# Fitting a helical minibinder to a bacterial COG2929 protein

This site on a bacterial protein of the COG2929 family poses a mixed chemical problem. Greasy side chains on its strands lie beside charged residues and loops with exposed backbone, so a binder must cover the nonpolar surface without stranding polar groups. The reported gains and losses, like the structures, are computed rather than measured.

Target sequence: MDFEYDINKSKQNKEKHNIDFEEAKLLWNDYNLIELPSKNNDNLENRFLLIGKIEKNYYTSIVTYRKEIIRIISVRRSRKKEIELYEKNR

Starting binder, 81 residues: MRTREDLAAEIRAAGGKPKPVFKRLMDELERATVEEGEQLVEEGKKVLAIFRAAGDYINAVHAQRYLENLERALAELKARQ

Backbone model:
């Protein structure tokens, strides 16, 4: 699987959320990863919200696609409603 | 070994989504010999190729990650031999 991201955004994400975008790649190992269209798609690229697990913890990532390349925009711990959605769709 | 036409029909029955096809492949791998598991991985590669040929790149991304899980499961089966 091929990923891309802005290295400075990855570092900022690590400082803010304690996870960088290299670590976030592990979300794509979650068989039960769910994907939703993002409602804040106001520019040239459609964004998607992905909810999944790394070990015992839930994370939510915002991405866009360029063909099969996954561009990671952000990642953070999942909110309660996102966890509930993940568990309902297992 | 299932044909491309068989797999395309299975994809259509699954609403055009890769997950149900790969669930079947993984379920079969859990009961497979190494040789059978290799055939199941080849079927997974055909499923991925179907999505790529259709230009369905988002489903191809998900098929690719399911295929990687299937390949890891096969590698674990080989390691137990």
């Amino acid at each position: 699987m091929d990923f891309e991201y802005d290295i400075n955004k990855s570092k900022q994400n690590k400082e803010k959320h304690n996870i960088d975008f290299e670590e976030a790649k592990l979300l794509w190992n979650d068989y039960n990863l769910i994907e939703l269209p993002s409602k804040n798609n106001d520019n040239l690229e459609n964004r998607f919200l992905l909810i999944g697990k790394i070990e015992k913890n839930y994370y939510t990532s915002i991405v866009t696609y360029r063909k099969e390349i996954i561009r990671i925009i952000s990642v953070r711990r999942s909110r309660k409603k996102e966890i509930e959605l993940y568990e309902k769709n297992r | 070994m299932r044909t491309r036409e068989d797999l395309a029909a299975e994809i259509r029955a699954a609403g055009g989504k890769p997950k149900p096809v790969f669930k079947r492949l993984m379920d079969e791998l859990e009961r497979a010999t190494v040789e059978e598991g290799e055939q199941l991985v080849e079927e997974g590669k055909k499923v991925l190729a179907i999505f790529r040929a259709a230009g369905d790149y988002i489903n191809a991304v998900h098929a690719q990650r399911y295929l990687e899980n299937l390949e890891r499961a096969l590698a674990e089966l080989k390691a137990r031999q």

## Helix 4 and its flanks

Under Y57->D, H62->W and Y66->M, all in binder helix 4, predicted affinity falls sharply. Originally, Y57 lies against target K67 and E68, H62 hydrogen-bonds to target E35, and Y66 rests on target Y31. The variant has no reliable placement, and the blame cannot be divided.

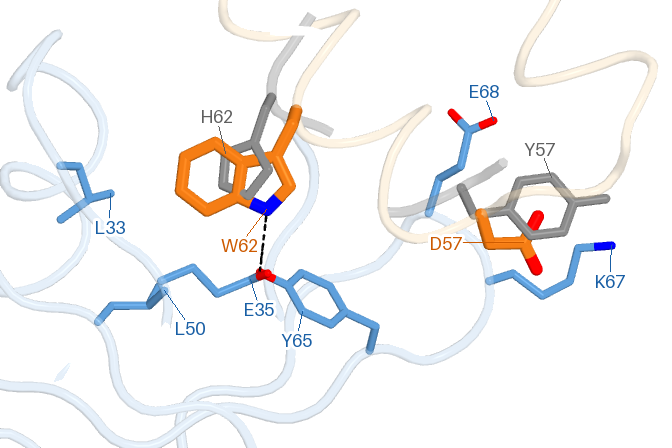
Binder edits H62->W and Y57->D near target E35, K67 and E68, with old side chains gray, new ones orange and target residues blue. In every panel, a dashed line is a polar contact in that particular model; the discussion ignores those that don't recur across predictions.

K19->Q, G37->A and I58->M, compared with the starting design, produce much looser predicted binding. K19 in helix 2 meets target Y31, G37 in helix 3 makes no lasting contact, and I58 in helix 4 sits on target F48 and Y65. Flexible methionine may fit those rings less well, but there is no dependable pose to check.

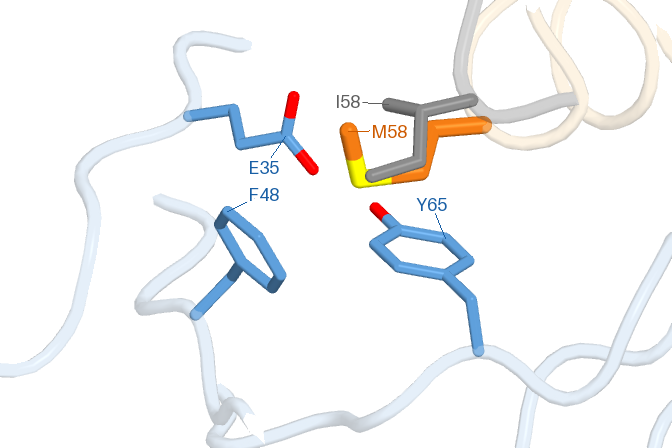
Binder edit I58->M near target E35, F48 and Y65.

Assuming the binder acquires K19->E, R52->H and Y66->A, the modelled complex is far less stable. It has no trustworthy arrangement. Histidine is probably too short and too weakly charged to keep the salt bridge from R52, in helix 3, to target E68, though both other edits also alter contacts with target Y31.

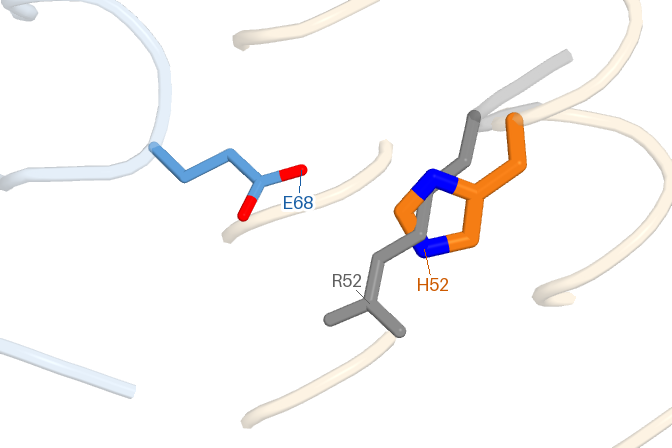
Binder edit R52->H beside target E68.

K19->V, F22->V and I58->F deserve a look, because they greatly impair predicted binding. No convincing pose emerges. Phenylalanine might crowd target F48 and Y65, while shrinking F22, which has no regular target contact, might loosen the packing of binder helix 2.

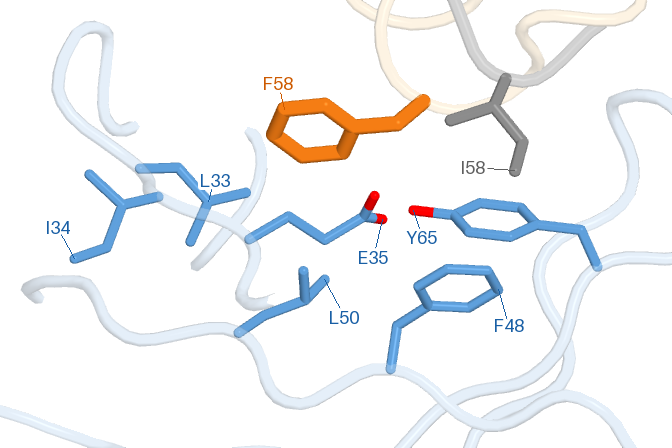
Binder edit I58->F among target L33, E35, F48, L50 and Y65.

## The loop around target Y31

Under K23->E alone, computed affinity drops steeply. This helix 2 lysine only grazes target Y31, yet the variant finds no settled position. So faint a contact does not explain the loss; a new negative charge near a loop containing target D30 might.

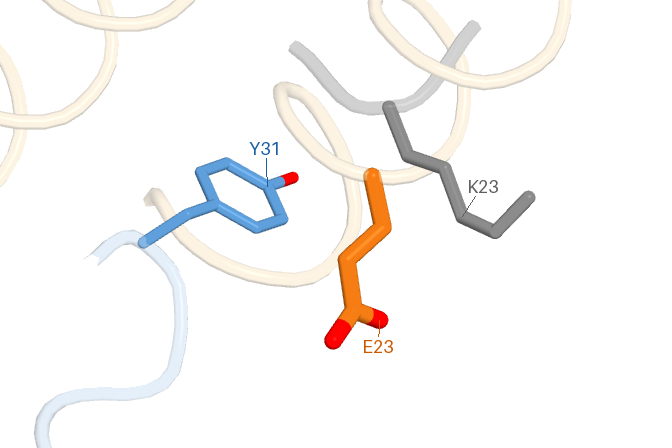
Binder edit K23->E beside target Y31.

K23->E, R65->V and R72->K, set against the starting design, give much weaker predicted binding. In helix 4, R65 lies across target M1, W28 and L33 and hydrogen-bonds to the D30 backbone, while R72 brushes target N29. Valine's side chain cannot make that bond, but K23->E already suffices to leave the pose uncertain, as it is here.

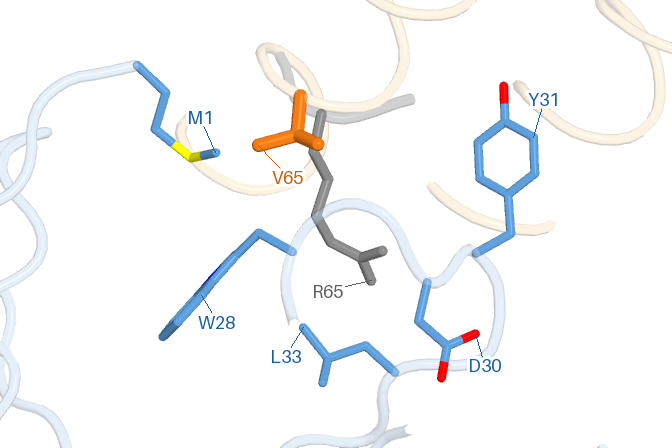
Binder edit R65->V near target M1, W28, D30, Y31 and L33.

If the binder acquires N69->Y, the complex is expected to be more stable. This helix 4 asparagine hardly reaches target Y31, whereas tyrosine settles against it, plausibly because a ring offers more surface. Binder R65 gains a hydrogen bond to the Y31 backbone and H62 now packs against target E35, although K19 leaves Y31. This becomes the best design so far, and N69->Y carries forward.

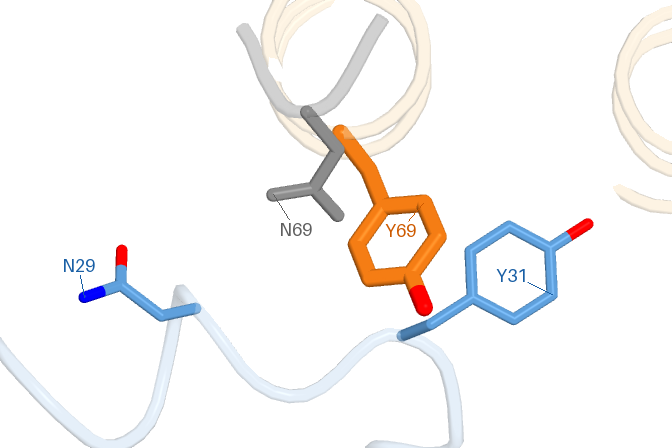
Binder edit N69->Y beside target N29 and Y31.

## Along the face of helix 4

A60->M merits a look, because it severely weakens predicted binding. Binder A60 sits against target E68, and with methionine no credible pose remains. There is probably little room for a longer side chain.

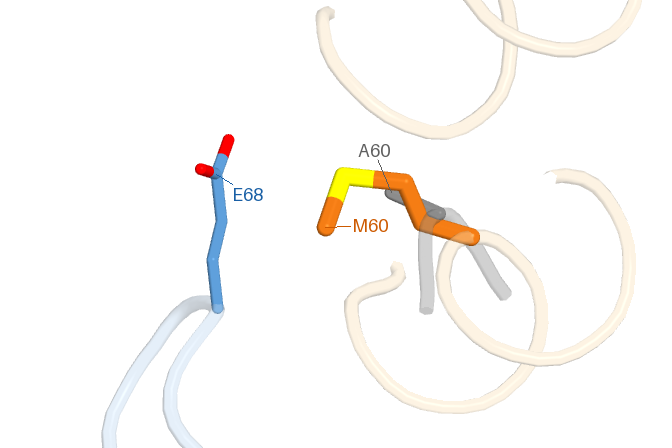
Binder edit A60->M beside target E68.

Under Y57->L, predicted affinity moves downward. Leucine still touches target K67 and E68, so the contacts alone do not explain it. A flat ring with a polar tip may suit these long, charged side chains better.

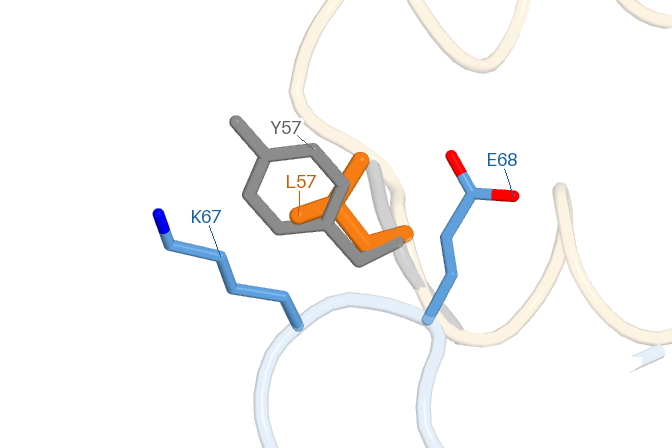
Binder edit Y57->L beside target K67 and E68.

R65->H, compared with the best design so far, produces far looser computed binding. Histidine keeps target M1 and W28 and hydrogen-bonds to the backbone of W28 and D30, but loses L33 and the Y31 backbone. Arginine seems to combine reach, packing surface and hydrogen-bond donors in a way the short ring cannot.

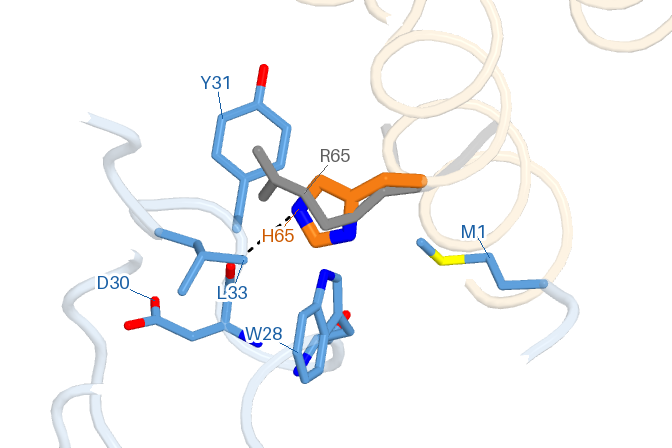
Binder edit R65->H near target M1, W28, D30, Y31 and L33.

Should the binder acquire V61->R, the modelled complex is much less stable. Valine nestles among target Y65, E68 and I70; the arginine variant cannot be placed reliably. A long, charged side chain probably fits this largely nonpolar spot poorly.

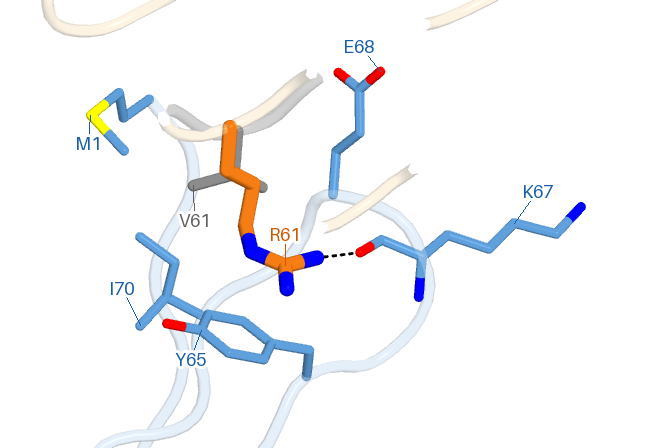
Binder edit V61->R among target Y65, K67, E68 and I70.

## The target's loops and strand edge

K23->Q, Y69->F and R72->K are worth a look, because they improve predicted binding. Binder Q23 hydrogen-bonds to target Y31, where K23 did so through backbone. F69 extends its packing from Y31 to target N29 and D30, perhaps sitting closer without the hydroxyl, and K72 gives up arginine's faint touch on N29. No edit can claim the credit alone. All three carry forward in the new best design so far.

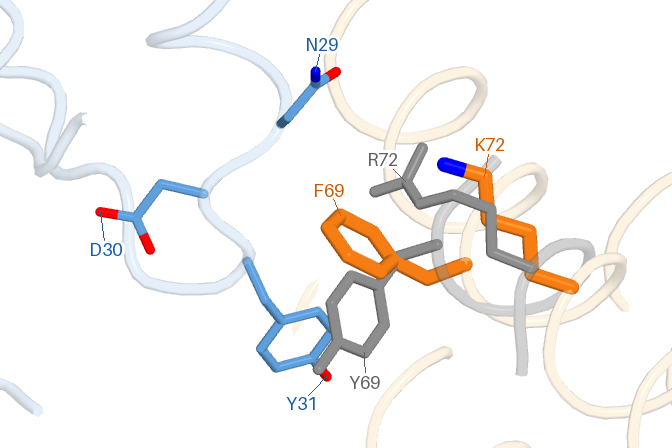
Binder edits Y69->F and R72->K near target N29, D30 and Y31.

Under V61->F, computed affinity falls a long way. The ring keeps target Y65 and I70, trades E68 for M1 and W28, and binder H62 gains a hydrogen bond to target Y65. But binder R65 loses the Y31 backbone. As with arginine here, extra bulk seems to disturb the seating of helix 4.

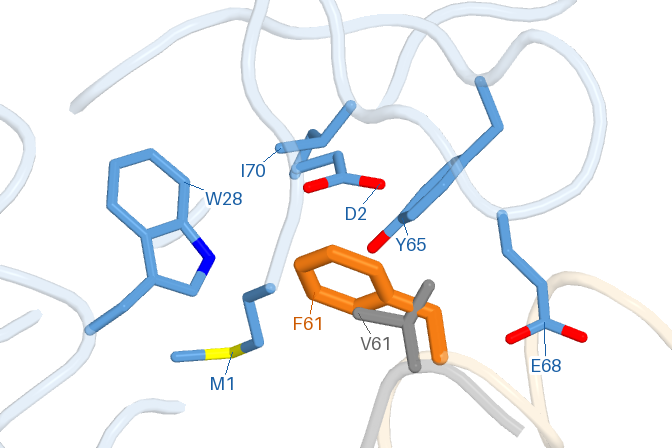
Binder edit V61->F among target M1, W28, Y65, E68 and I70.

Q23->M, E68->R and F69->V in the binder, relative to the best design so far, give much looser predicted binding. The pose becomes uncertain. Methionine lacks glutamine's amide for bonding to target Y31, and valine offers the loop less surface than phenylalanine. Binder E68, in helix 4, only skims target M1, but its charge reversal could also matter.

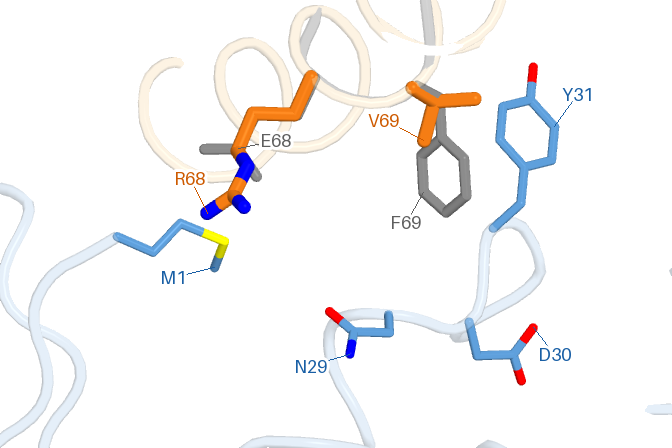
Binder edits F69->V and E68->R, laid onto the earlier design's pose, near target M1, N29, D30 and Y31.

## Polar contacts across the interface

Assuming the binder takes Q23->K, Y57->S and H62->R, the complex is predicted to be less stable. R62 forms a salt bridge with target E35, but K23 lets go of target Y31 and S57 keeps target K67 without E68. Binder Y66 also leaves Y31, and R65 shifts a backbone hydrogen bond from Y31 to target W28. The salt bridge apparently cannot pay for these losses.

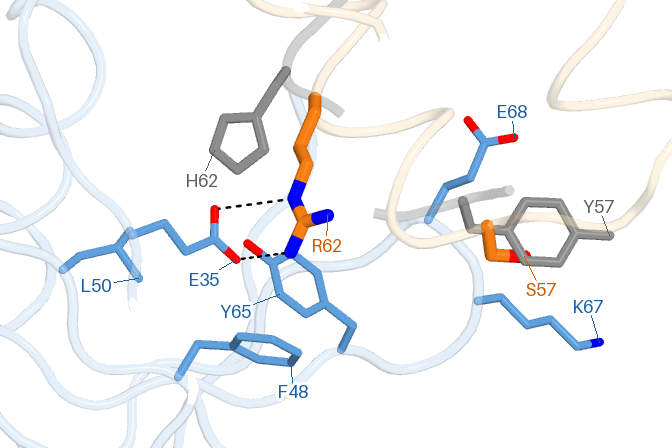
Binder edits H62->R and Y57->S near target E35, Y65, K67 and E68.

Y57->R calls for a look, because it strongly impairs modelled binding. Rather than pairing with target E68, arginine loses it and touches only the like-charged K67, while binder H62 stops packing on target E35. Repulsion may add to the cost of losing the ring.

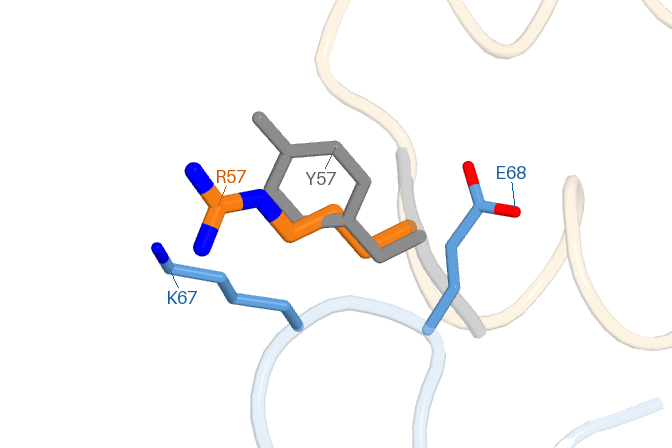
Binder edit Y57->R beside target K67 and E68.

Under binder edits F22->Y, A60->F and E68->W, predicted affinity drops sharply. Y22 firms up a faint contact with target Y31, F60 stays on target E68, W68 reaches target N29, and binder Q64 picks up target M1. Yet binder R52 loses its packing on target E68, and R65 its bond to the Y31 backbone. The added bulk may displace more valuable contacts.

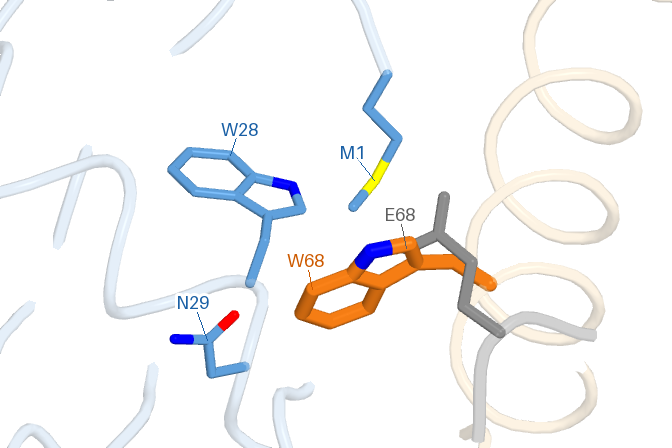
Binder edit E68->W near target M1, W28 and N29.

Q23->Y, R65->Q and E68->R in the binder, compared with the best design so far, produce far weaker computed binding. No dependable pose results. Glutamine may be too short to replace R65 along the target's D30 and Y31 backbone, but the Q23 hydrogen bond to Y31 and the charge near target M1 are also at stake.

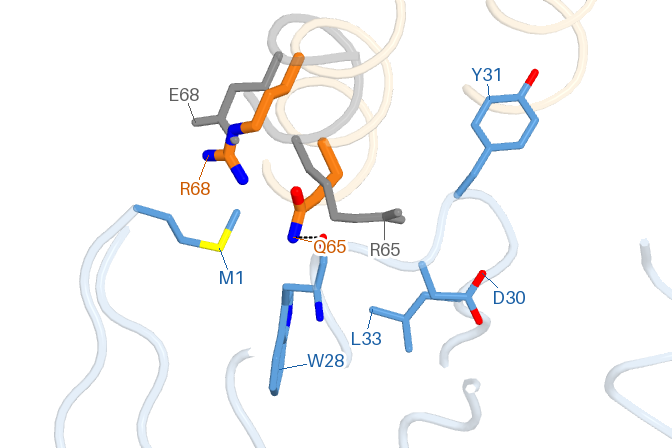
Binder edits R65->Q and E68->R near target M1, W28, D30, Y31 and L33.

If the binder acquires Q23->E, R65->W and F69->Y, the modelled complex is much less stable. W65 preserves the packing on target M1, W28 and L33 but makes no backbone hydrogen bonds. E23 scarcely reaches target Y31, Y69 retreats to Y31 alone, and binder H62 no longer packs on target E35. Covering the surface seems insufficient when the polar contacts go.

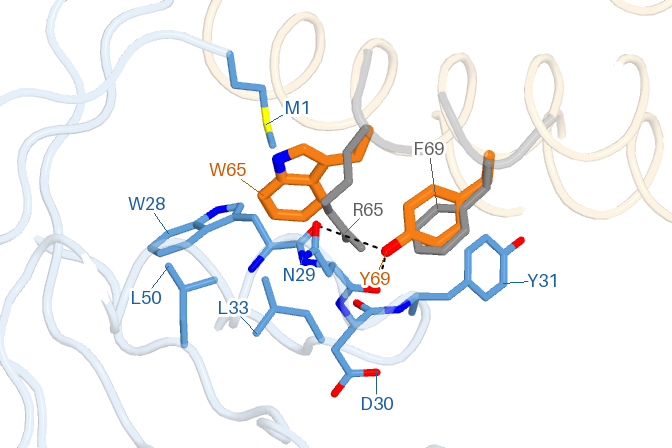
Binder edits R65->W and F69->Y near target M1, W28, N29, D30, Y31 and L33.

## What this target wants

The best design overall carries K23->Q, N69->F and R72->K. It is predicted to bind far better than the start, with a confidently modelled interface.

Final binder: MRTREDLAAEIRAAGGKPKPVFQRLMDELERATVEEGEQLVEEGKKVLAIFRAAGDYINAVHAQRYLEFLEKALAELKARQ

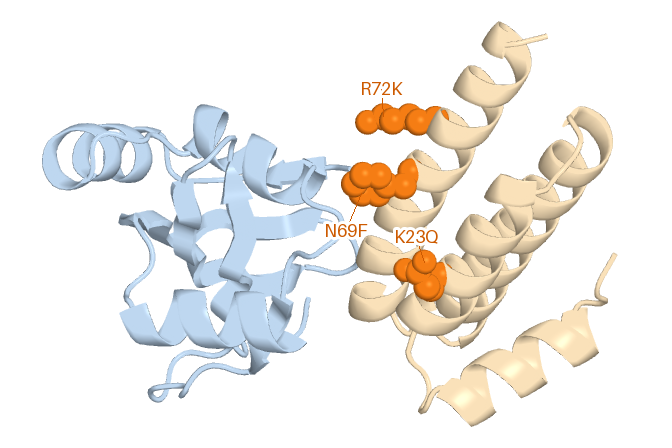
The whole final complex, with the target pale blue, the binder pale orange and side chains that differ from the start as orange spheres.

The predictions favor a closely seated helix 4. That means small A60 against target E68, compact V61 among target Y65, E68 and I70, and aromatic Y57 over target K67 and E68. Binder R65 is favored for both covering target M1, W28 and L33 and hydrogen-bonding to the loop backbone. That loop prefers a ring at binder position 69, with phenylalanine and neutral Q23 the best combination tried.

Binder I58 on target F48 and Y65, Y66 on target Y31, and R52 and H62 facing target E68 and E35 complete the interface, though they were changed only alongside other edits. The predictions argue against bulk at binder positions 60 and 61, glutamate at 23, leucine or arginine at 57, and any new contact bought by loosening R65's hold on the target backbone.